The target is a DUF2087 domain-containing protein from Spirochaetota.

Target sequence: MTFMENVENLKTIVNSDGIIIRWPKKKEEKRAVLEYLITKFEKGCKYSELEVNLIIKKWHSFGDHSLLRRELYDAFLMDRSPDCSEYWVHETE

Starting antibody Fv, with heavy (HC) and light (LC) chains each numbered sequentially: VH: QVQLVQSGAEVKKPGASVKVSCKASGYTFDNFAIHWVRQAPGQGLEWMGTIYLTRGEANYAQKFQGRVSMTRDTSTSTVYMELSSLRYEDTAVYYCARDGGYDESGDYPSSGGALAYWGQGTLVTVSS VL: QSVLTQPASVSGSPGQSITISCTGTSSDYLIFDYVSWYQQHPGKAPKLMIYEVSKRPSGVSSRFSGSKSGNTASLTISGLQAEDEADYYCFSDLYDDKYVFGGGTKLTVL

In silico complex, binder last:
Amino acid sequence: MTFMENVENLKTIVNSDGIIIRWPKKKEEKRAVLEYLITKFEKGCKYSELEVNLIIKKWHSFGDHSLLRRELYDAFLMDRSPDCSEYWVHETE
Amino acid sequence: QVQLVQSGAEVKKPGASVKVSCKASGYTFDNFAIHWVRQAPGQGLEWMGTIYLTRGEANYAQKFQGRVSMTRDTSTSTVYMELSSLRYEDTAVYYCARDGGYDESGDYPSSGGALAYWGQGTLVTVSS
Amino acid sequence: QSVLTQPASVSGSPGQSITISCTGTSSDYLIFDYVSWYQQHPGKAPKLMIYEVSKRPSGVSSRFSGSKSGNTASLTISGLQAEDEADYYCFSDLYDDKYVFGGGTKLTVL
Repeated sequence: MTFMENVENLKTIVNSDGIIIRWPKKKEEKRAVLEYLITKFEKGCKYSELEVNLIIKKWHSFGDHSLLRRELYDAFLMDRSPDCSEYWVHETE
Repeated sequence: QVQLVQSGAEVKKPGASVKVSCKASGYTFDNFAIHWVRQAPGQGLEWMGTIYLTRGEANYAQKFQGRVSMTRDTSTSTVYMELSSLRYEDTAVYYCARDGGYDESGDYPSSGGALAYWGQGTLVTVSS
Repeated sequence: QSVLTQPASVSGSPGQSITISCTGTSSDYLIFDYVSWYQQHPGKAPKLMIYEVSKRPSGVSSRFSGSKSGNTASLTISGLQAEDEADYYCFSDLYDDKYVFGGGTKLTVL
């Protein structure tokens, strides 16, 4: 049960332009949305908080980039410096 | 269709508080942020803060930190902005505005500071 | 004083083009990828004219266009009409999940 299967289950949550159009209630759908969203960031790049927000704003339509940024961090998909001045895609060991 | 309807005009004395309501309809209330913006007579627009409705948290402009509180009631699809310790310079029209796309399909602004839907405004007058 | 600086007023004659600038005072606080522009007639709520620098909402005339260069976003109105006389505001993100409006520009059509 993989990322690809979860993306197919998200057809009503991600529109044909790839835009996330709602934040789902089910935990597994939330995870699939976040795994989709993290693909919009480049591994090995450092981002400021504003840069993270601008990418998230490009890929969702309901105006809650702060939620999605926090969820990416809490899901261990994105890391940040202690002072939140830098963010980057979580690198698996 | 998306609609934001605000409560009526208020007259308050200095030192009092005011609570303005903004009732949303025509869309999924929980997933769209609401901004509050005010405009003093003859002046420009001033961003006051944003309430994020999925979690009921708010982020305020530094100028209003400590005097403003933004809350929601999901059962009535209503957001509130309360401004305390009112001063004469708080006399303004207060607007609510929805952040995010024109519709839930994302056909319009994908997100982020694109305020397509505005309430009608609420005049708050602070006078003795 | 606003982090976003707009001219206080601009004017033009019917049929002319005009440009309203919106300049950030510090690149440390702003990235001009999501600037939006609002038109406001007296007594009315603002109307979204441009989002994401250069995109037009459905129902907004193609006479309105947006662009950016460096720390400056621009709203251009071609073929000026009397109804374009209004106040215009730019709006942008700041760090720490905050937002800011420019100080506003009064457009007069002579």

All structures and binding outcomes described here are computed, and none comes from an assay.

## Variant 1

HC p.Phe32Leu/p.Pro109Arg with LC p.Leu94Val/p.Tyr99Phe is predicted to diminish binding relative to the starting design. HC Phe32 originally rests against target Phe62, while the other replaced residues make marginal contact at most. The variant cannot be placed reliably, and no single mutation can be blamed.

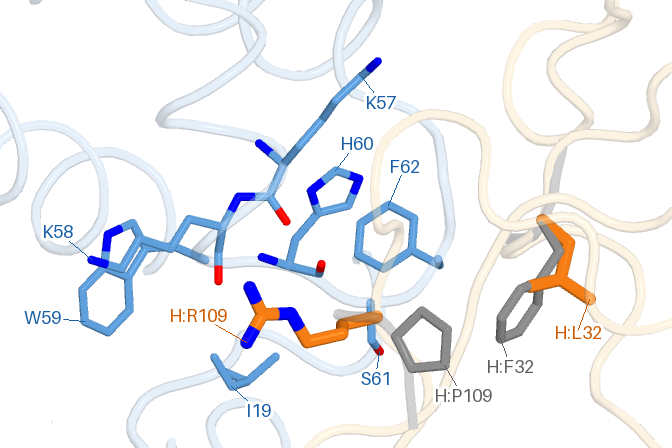
HC p.Phe32Leu/p.Pro109Arg on the earlier pose near target Ser61 and Phe62, with old side chains gray, new ones orange and target residues blue. Dashes in these pictures mark polar contacts in a single prediction; a bond that most other predictions lack is treated as absent in the text.

## Variant 2

HC p.Tyr52Thr with LC p.Asp93Gln is predicted to boost binding and becomes the running best. The smaller HC Thr52 still meets target Asp64, and LC Gln93 replaces a salt bridge to target Lys57 with a hydrogen bond. The pose shifts, bringing HC Ser110 against target Lys58 and costing some contacts elsewhere. Either mutation could be responsible.

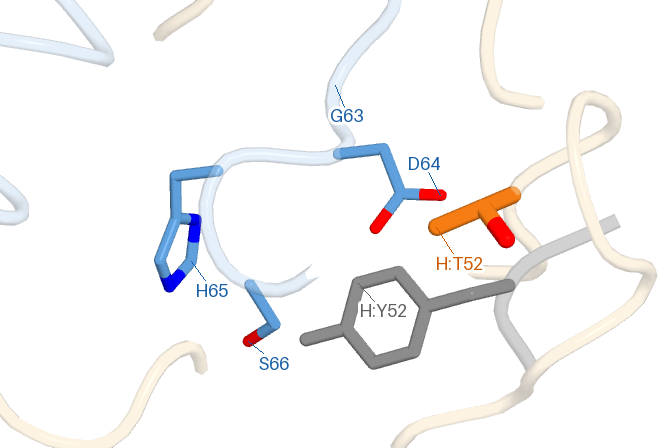
HC p.Tyr52Thr beside target Asp64.

## Variant 3

With HC p.Tyr108Phe/p.Ser110Met, predicted binding diminishes sharply. In the running best, these CDR-H3 residues contact target Ile21 and Lys58, respectively. The variant has no dependable pose, although crowding by the longer methionine is a plausible cause.

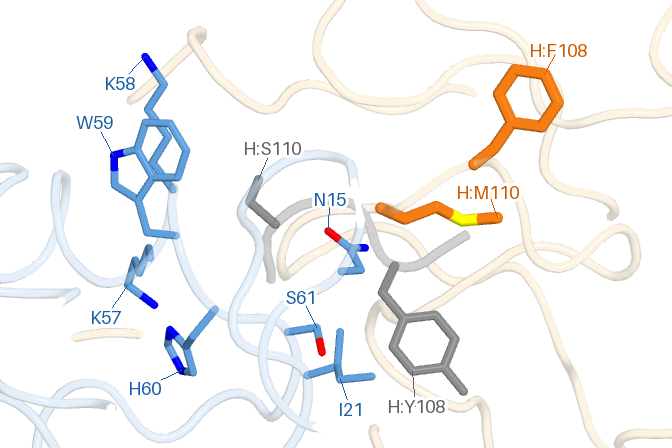
HC p.Tyr108Phe/p.Ser110Met on the earlier pose, near target Ile21 and Lys58.

## Variant 4

HC p.Phe32Tyr/p.Pro109Lys is predicted to diminish binding. HC residue 32 remains peripheral, while HC Lys109 gains a salt bridge to target Asp17. However, HC Ser110 leaves target Lys58, and HC Ser111 loses its backbone hydrogen bond to target His60. Removing the proline may unsettle CDR-H3 more than the new charge pair repays.

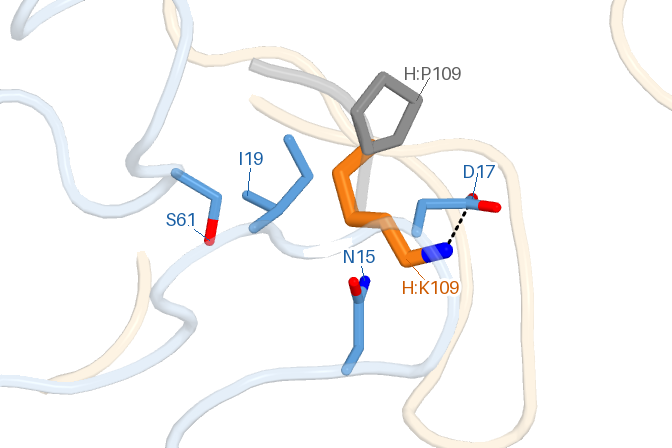
HC p.Pro109Lys near target Asp17 and Ser61.

## Variant 5

Combining HC p.Ala33Ser/p.Ser111Ala/p.Gly112Asp with LC p.Gln93Asp is predicted to diminish binding greatly. Beforehand, HC Ser111 and LC Gln93 hydrogen-bond to target His60 and Lys57, respectively, while the other positions contribute little contact. With the variant's placement uncertain, the cause is unresolved.

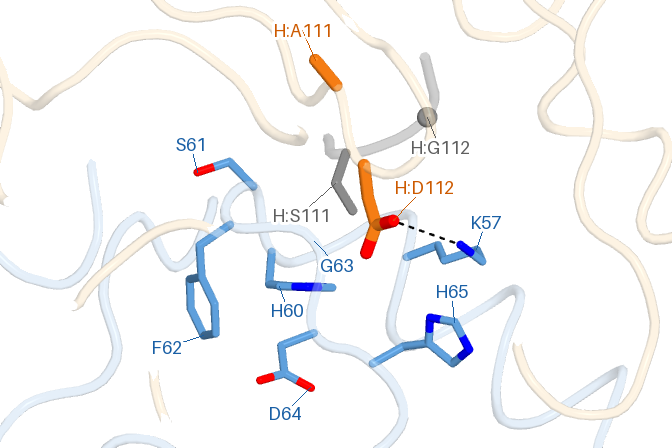
HC p.Ser111Ala/p.Gly112Asp near target Lys57, His60 and Ser61.

## Variant 6

On its own, HC p.Ser110Leu is predicted to diminish binding severely. A branched hydrocarbon replaces the small polar residue against target Lys58, and no trustworthy pose emerges. This suggests that the methionine alone could account for variant 3.

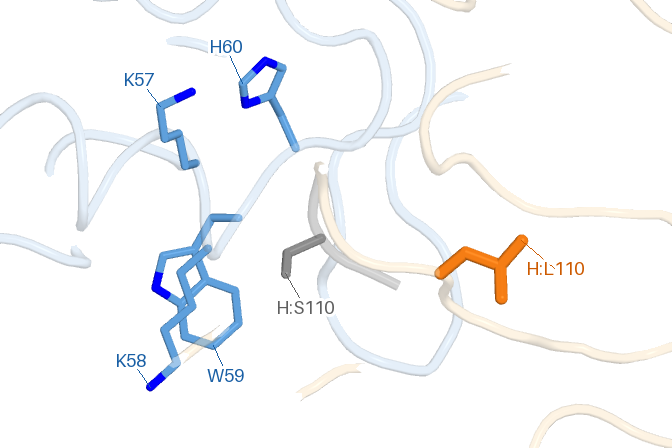
HC p.Ser110Leu on the earlier pose, near target Lys58 and Trp59.

## Variant 7

HC p.Ser110Tyr is also predicted to diminish binding greatly. Tyrosine keeps a hydroxyl at the position facing target Lys58, yet the complex again cannot be modelled reliably. Methionine, leucine and tyrosine all exceed serine in size, so limited room is the simplest inference.

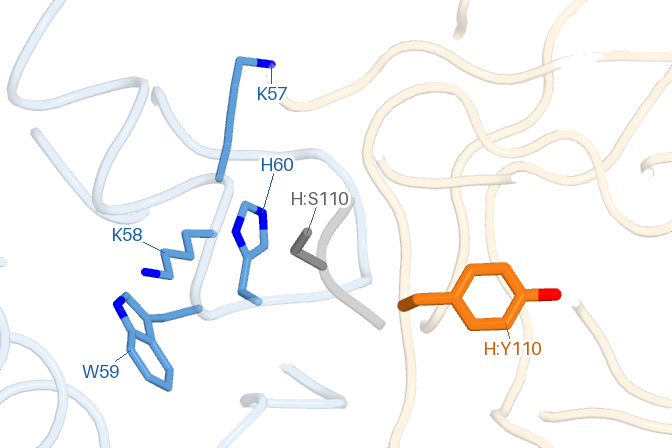
HC p.Ser110Tyr on the earlier pose, near target Lys58 and His60.

## Variant 8

For HC p.Thr54Trp/p.Ser111Tyr, predicted binding is markedly diminished. HC Thr54 normally touches target Phe62 and hydrogen-bonds to target Asp64, while HC Ser111 lies along target His60 and Ser61. Either aromatic ring might overfill its site, but no reliable pose is available to show this.

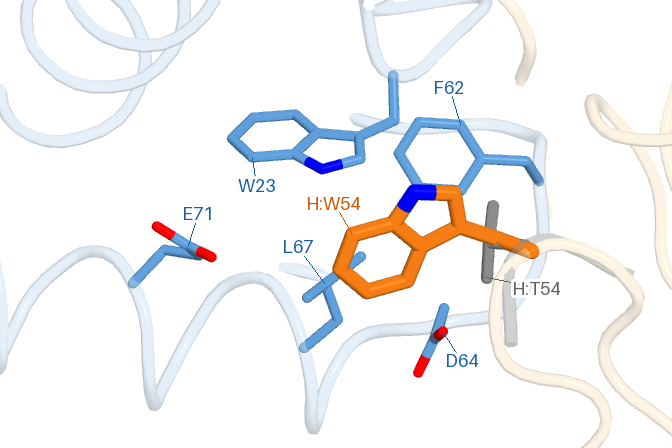
HC p.Thr54Trp on the earlier pose, near target Phe62 and Asp64.

## Variant 9

HC p.Tyr108Trp is predicted to leave binding essentially unchanged and is not retained. The tyrosine lies against target Ile21, whereas the tryptophan only grazes target Asn15. The original contact therefore seems dispensable.

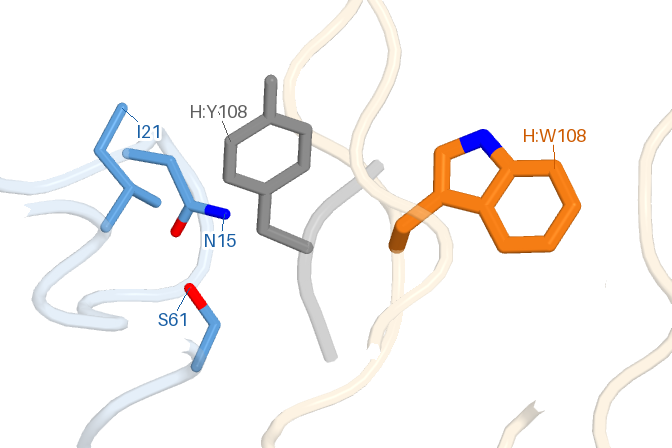
HC p.Tyr108Trp near target Asn15 and Ile21.

## Variant 10

Together, HC p.Thr52Phe/p.Thr54Ser/p.Asp99Tyr and LC p.Tyr29Gly are predicted to diminish binding substantially. The mutations replace both CDR-H2 threonines contacting target Asp64, along with residues that scarcely engage the target. The resulting pose is uncertain, and their effects cannot be separated.

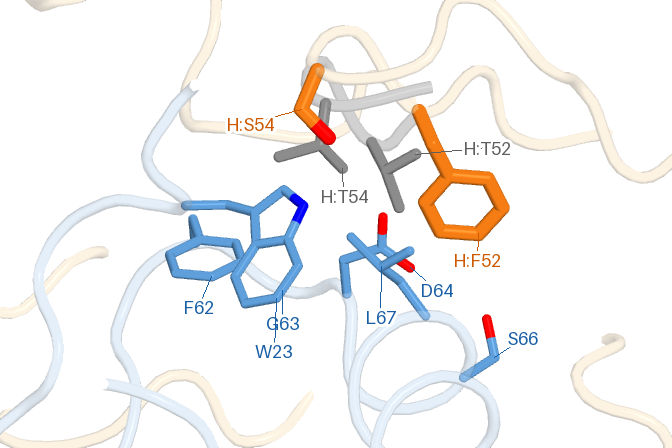
HC p.Thr52Phe/p.Thr54Ser near target Phe62 and Asp64.

## Variant 11

HC p.Ser111Thr with LC p.Asp96Asn is predicted to boost binding, and both are carried forward. HC Ser111 formed a backbone hydrogen bond with target His60. The threonine instead bonds to the backbone of target Lys57 and nestles among target Ile19, Lys58 and His60, plausibly helped by its extra methyl group. HC Ser110 loses its contact with target Lys58. LC residue 96 makes no lasting contact before or after, though removing its charge may contribute.

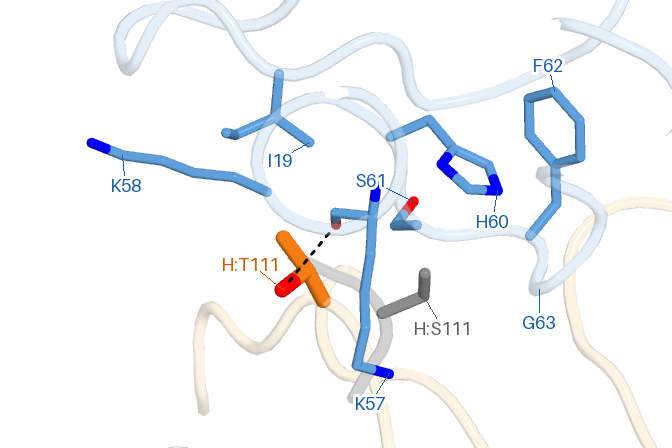
HC p.Ser111Thr among target Ile19, Lys57, Lys58 and His60.

## Variant 12

HC p.Phe32His/p.Gly112Thr with LC p.Gln93Asp/p.Tyr95Leu is predicted to boost binding, giving a new running best. LC Asp93 restores the salt bridge to target Lys57, and LC Leu95 preserves a nonpolar contact with target Leu50. HC His32 only brushes the target, and HC Thr112 has no persistent contact in this model. The charge pair may help, but it is not isolated, and the same mutation was part of variant 5.

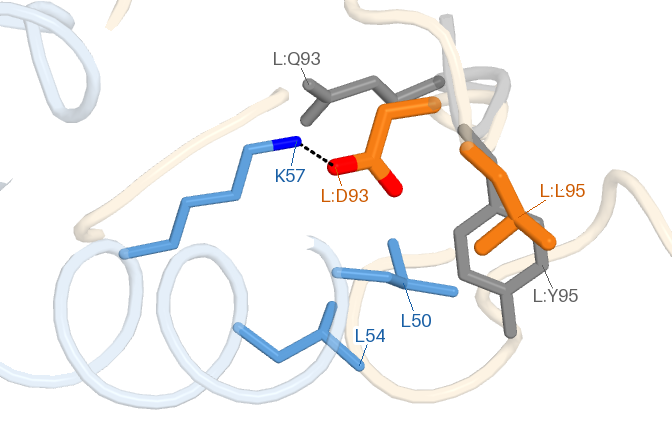
LC p.Gln93Asp/p.Tyr95Leu beside target Leu50, Leu54 and Lys57.

## Variant 13

HC p.Arg55Tyr is predicted to diminish binding strongly. The CDR-H2 arginine forms a salt bridge with target Asp64 and lies against target Leu67, and the neutral tyrosine does neither. HC Thr111 also loses its hydrogen bond to target Lys57. New contacts, including a salt bridge from HC Glu57 to target Arg70, apparently cannot compensate.

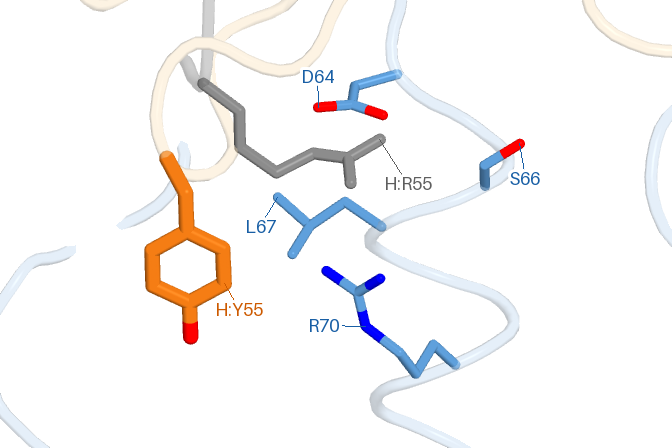
HC p.Arg55Tyr near target Asp64, Leu67 and Arg70.

## Variant 14

LC p.Asp33Tyr is predicted to boost binding and joins the running best. The CDR-L1 aspartate has no stable partner, whereas the tyrosine covers target Leu54, a nonpolar helix residue likely better suited to a ring than to a charge. LC Leu30 also gains contact with target Leu50, and LC Asp97 hydrogen-bonds to target Ser66.

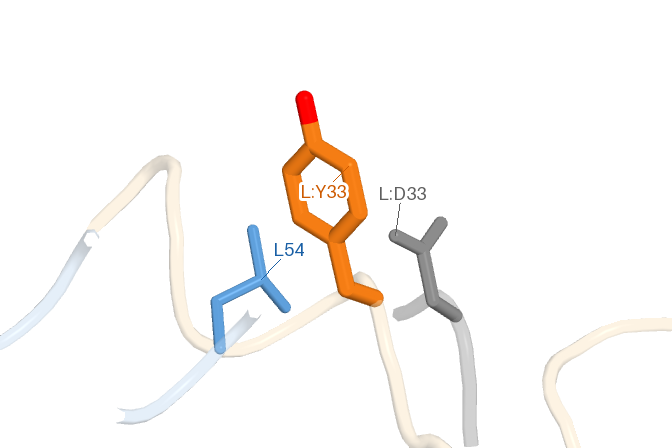
LC p.Asp33Tyr beside target Leu54.

## Variant 15

With LC p.Asp97Thr, predicted binding diminishes steeply. The CDR-L3 aspartate's hydrogen bond to target Ser66 disappears, and threonine finds no replacement. LC Tyr34 also loses its hold on target Leu54, Lys57 and Lys58, suggesting that the carboxylate helps position the wider light-chain surface.

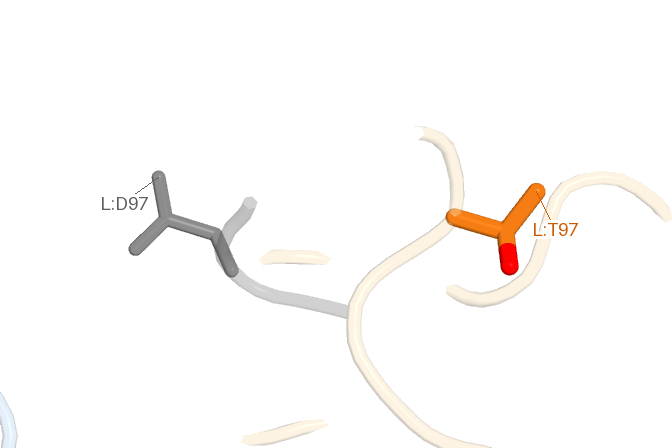
LC p.Asp97Thr with the old binder laid onto the new pose, where no target residue is close enough to be drawn.

## Variant 16

HC p.Thr54Gly with LC p.Tyr33Phe is predicted to diminish binding. Glycine gives up the threonine's contact with target Phe62 and hydrogen bond to target Asp64, while LC Phe33 still covers target Leu54. This points toward the HC mutation, but LC Tyr34 also disengages from target Lys57 and Lys58, so the missing LC hydroxyl may matter.

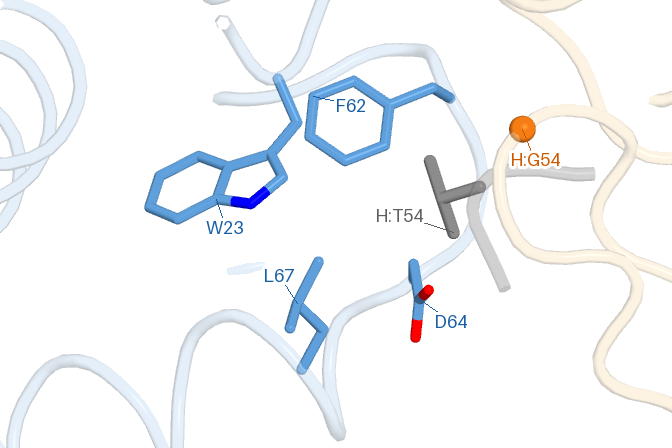
HC p.Thr54Gly near target Phe62 and Asp64.

## Variant 17

HC p.Arg55Gln/p.Thr112Pro is predicted to diminish binding. HC Gln55 still touches target Leu67 and avoids the like charge near target Arg70, but forfeits the salt bridge to target Asp64. HC Thr112 hydrogen-bonds to target Lys57 in the running best, a bond proline cannot donate or replace here, and HC Thr111 loses contacts too. Either mutation may contribute, although the lost salt bridge echoes variant 13.

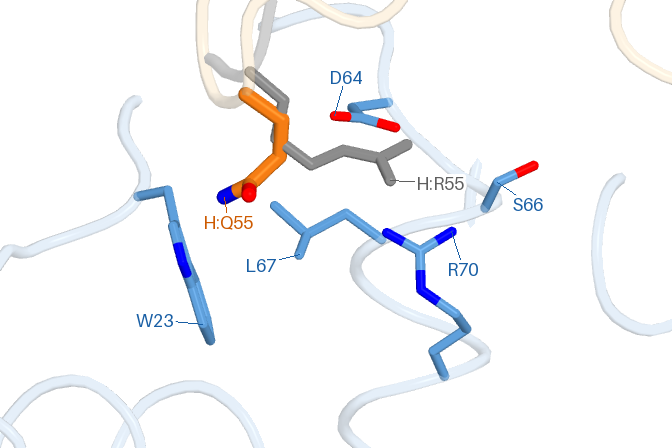
HC p.Arg55Gln near target Asp64, Leu67 and Arg70.

## Final design

Variant 14 is the best overall, with a confidently modelled interface and predicted binding far above that of the start. It carries HC p.Phe32His/p.Tyr52Thr/p.Ser111Thr/p.Gly112Thr and LC p.Asp33Tyr/p.Tyr95Leu/p.Asp96Asn.

Final sequence: VH: QVQLVQSGAEVKKPGASVKVSCKASGYTFDNHAIHWVRQAPGQGLEWMGTITLTRGEANYAQKFQGRVSMTRDTSTSTVYMELSSLRYEDTAVYYCARDGGYDESGDYPSTTGALAYWGQGTLVTVSS VL: QSVLTQPASVSGSPGQSITISCTGTSSDYLIFYYVSWYQQHPGKAPKLMIYEVSKRPSGVSSRFSGSKSGNTASLTISGLQAEDEADYYCFSDLLNDKYVFGGGTKLTVL

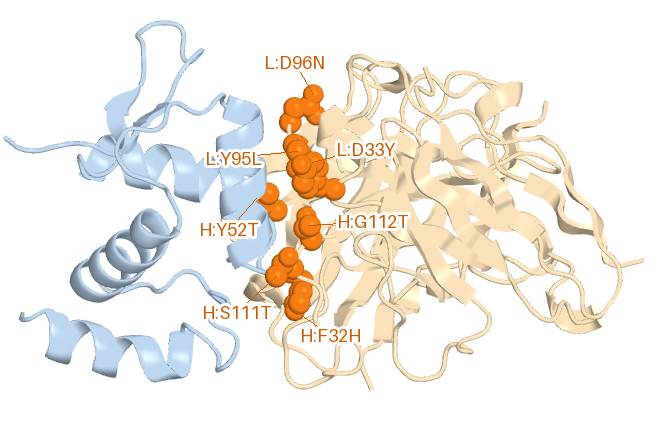
The final complex, with the target pale blue, the binder pale orange and side chains that differ from the start as orange spheres.

Around target Asp64, the predictions favor a positive charge at HC Arg55, flanked by compact threonines at HC 52 and 54. Along the target helix bearing Leu50 and Leu54, they favor nonpolar or aromatic cover from LC Leu30, Tyr33, Tyr34 and Leu95. Target Lys57 is met by acidic LC Asp93 and hydrogen bonds from HC Thr111, HC Thr112 and LC Tyr99, while target Ser66 pairs with the carboxylate of LC Asp97.

The predictions argue most clearly against enlarging HC Ser110 or replacing HC Arg55 or LC Asp97. Changing HC Thr54 also appears unfavorable, though it is tested only in combinations. A new salt bridge is unlikely to be enough when it comes with the loss of established CDR-H3 contacts.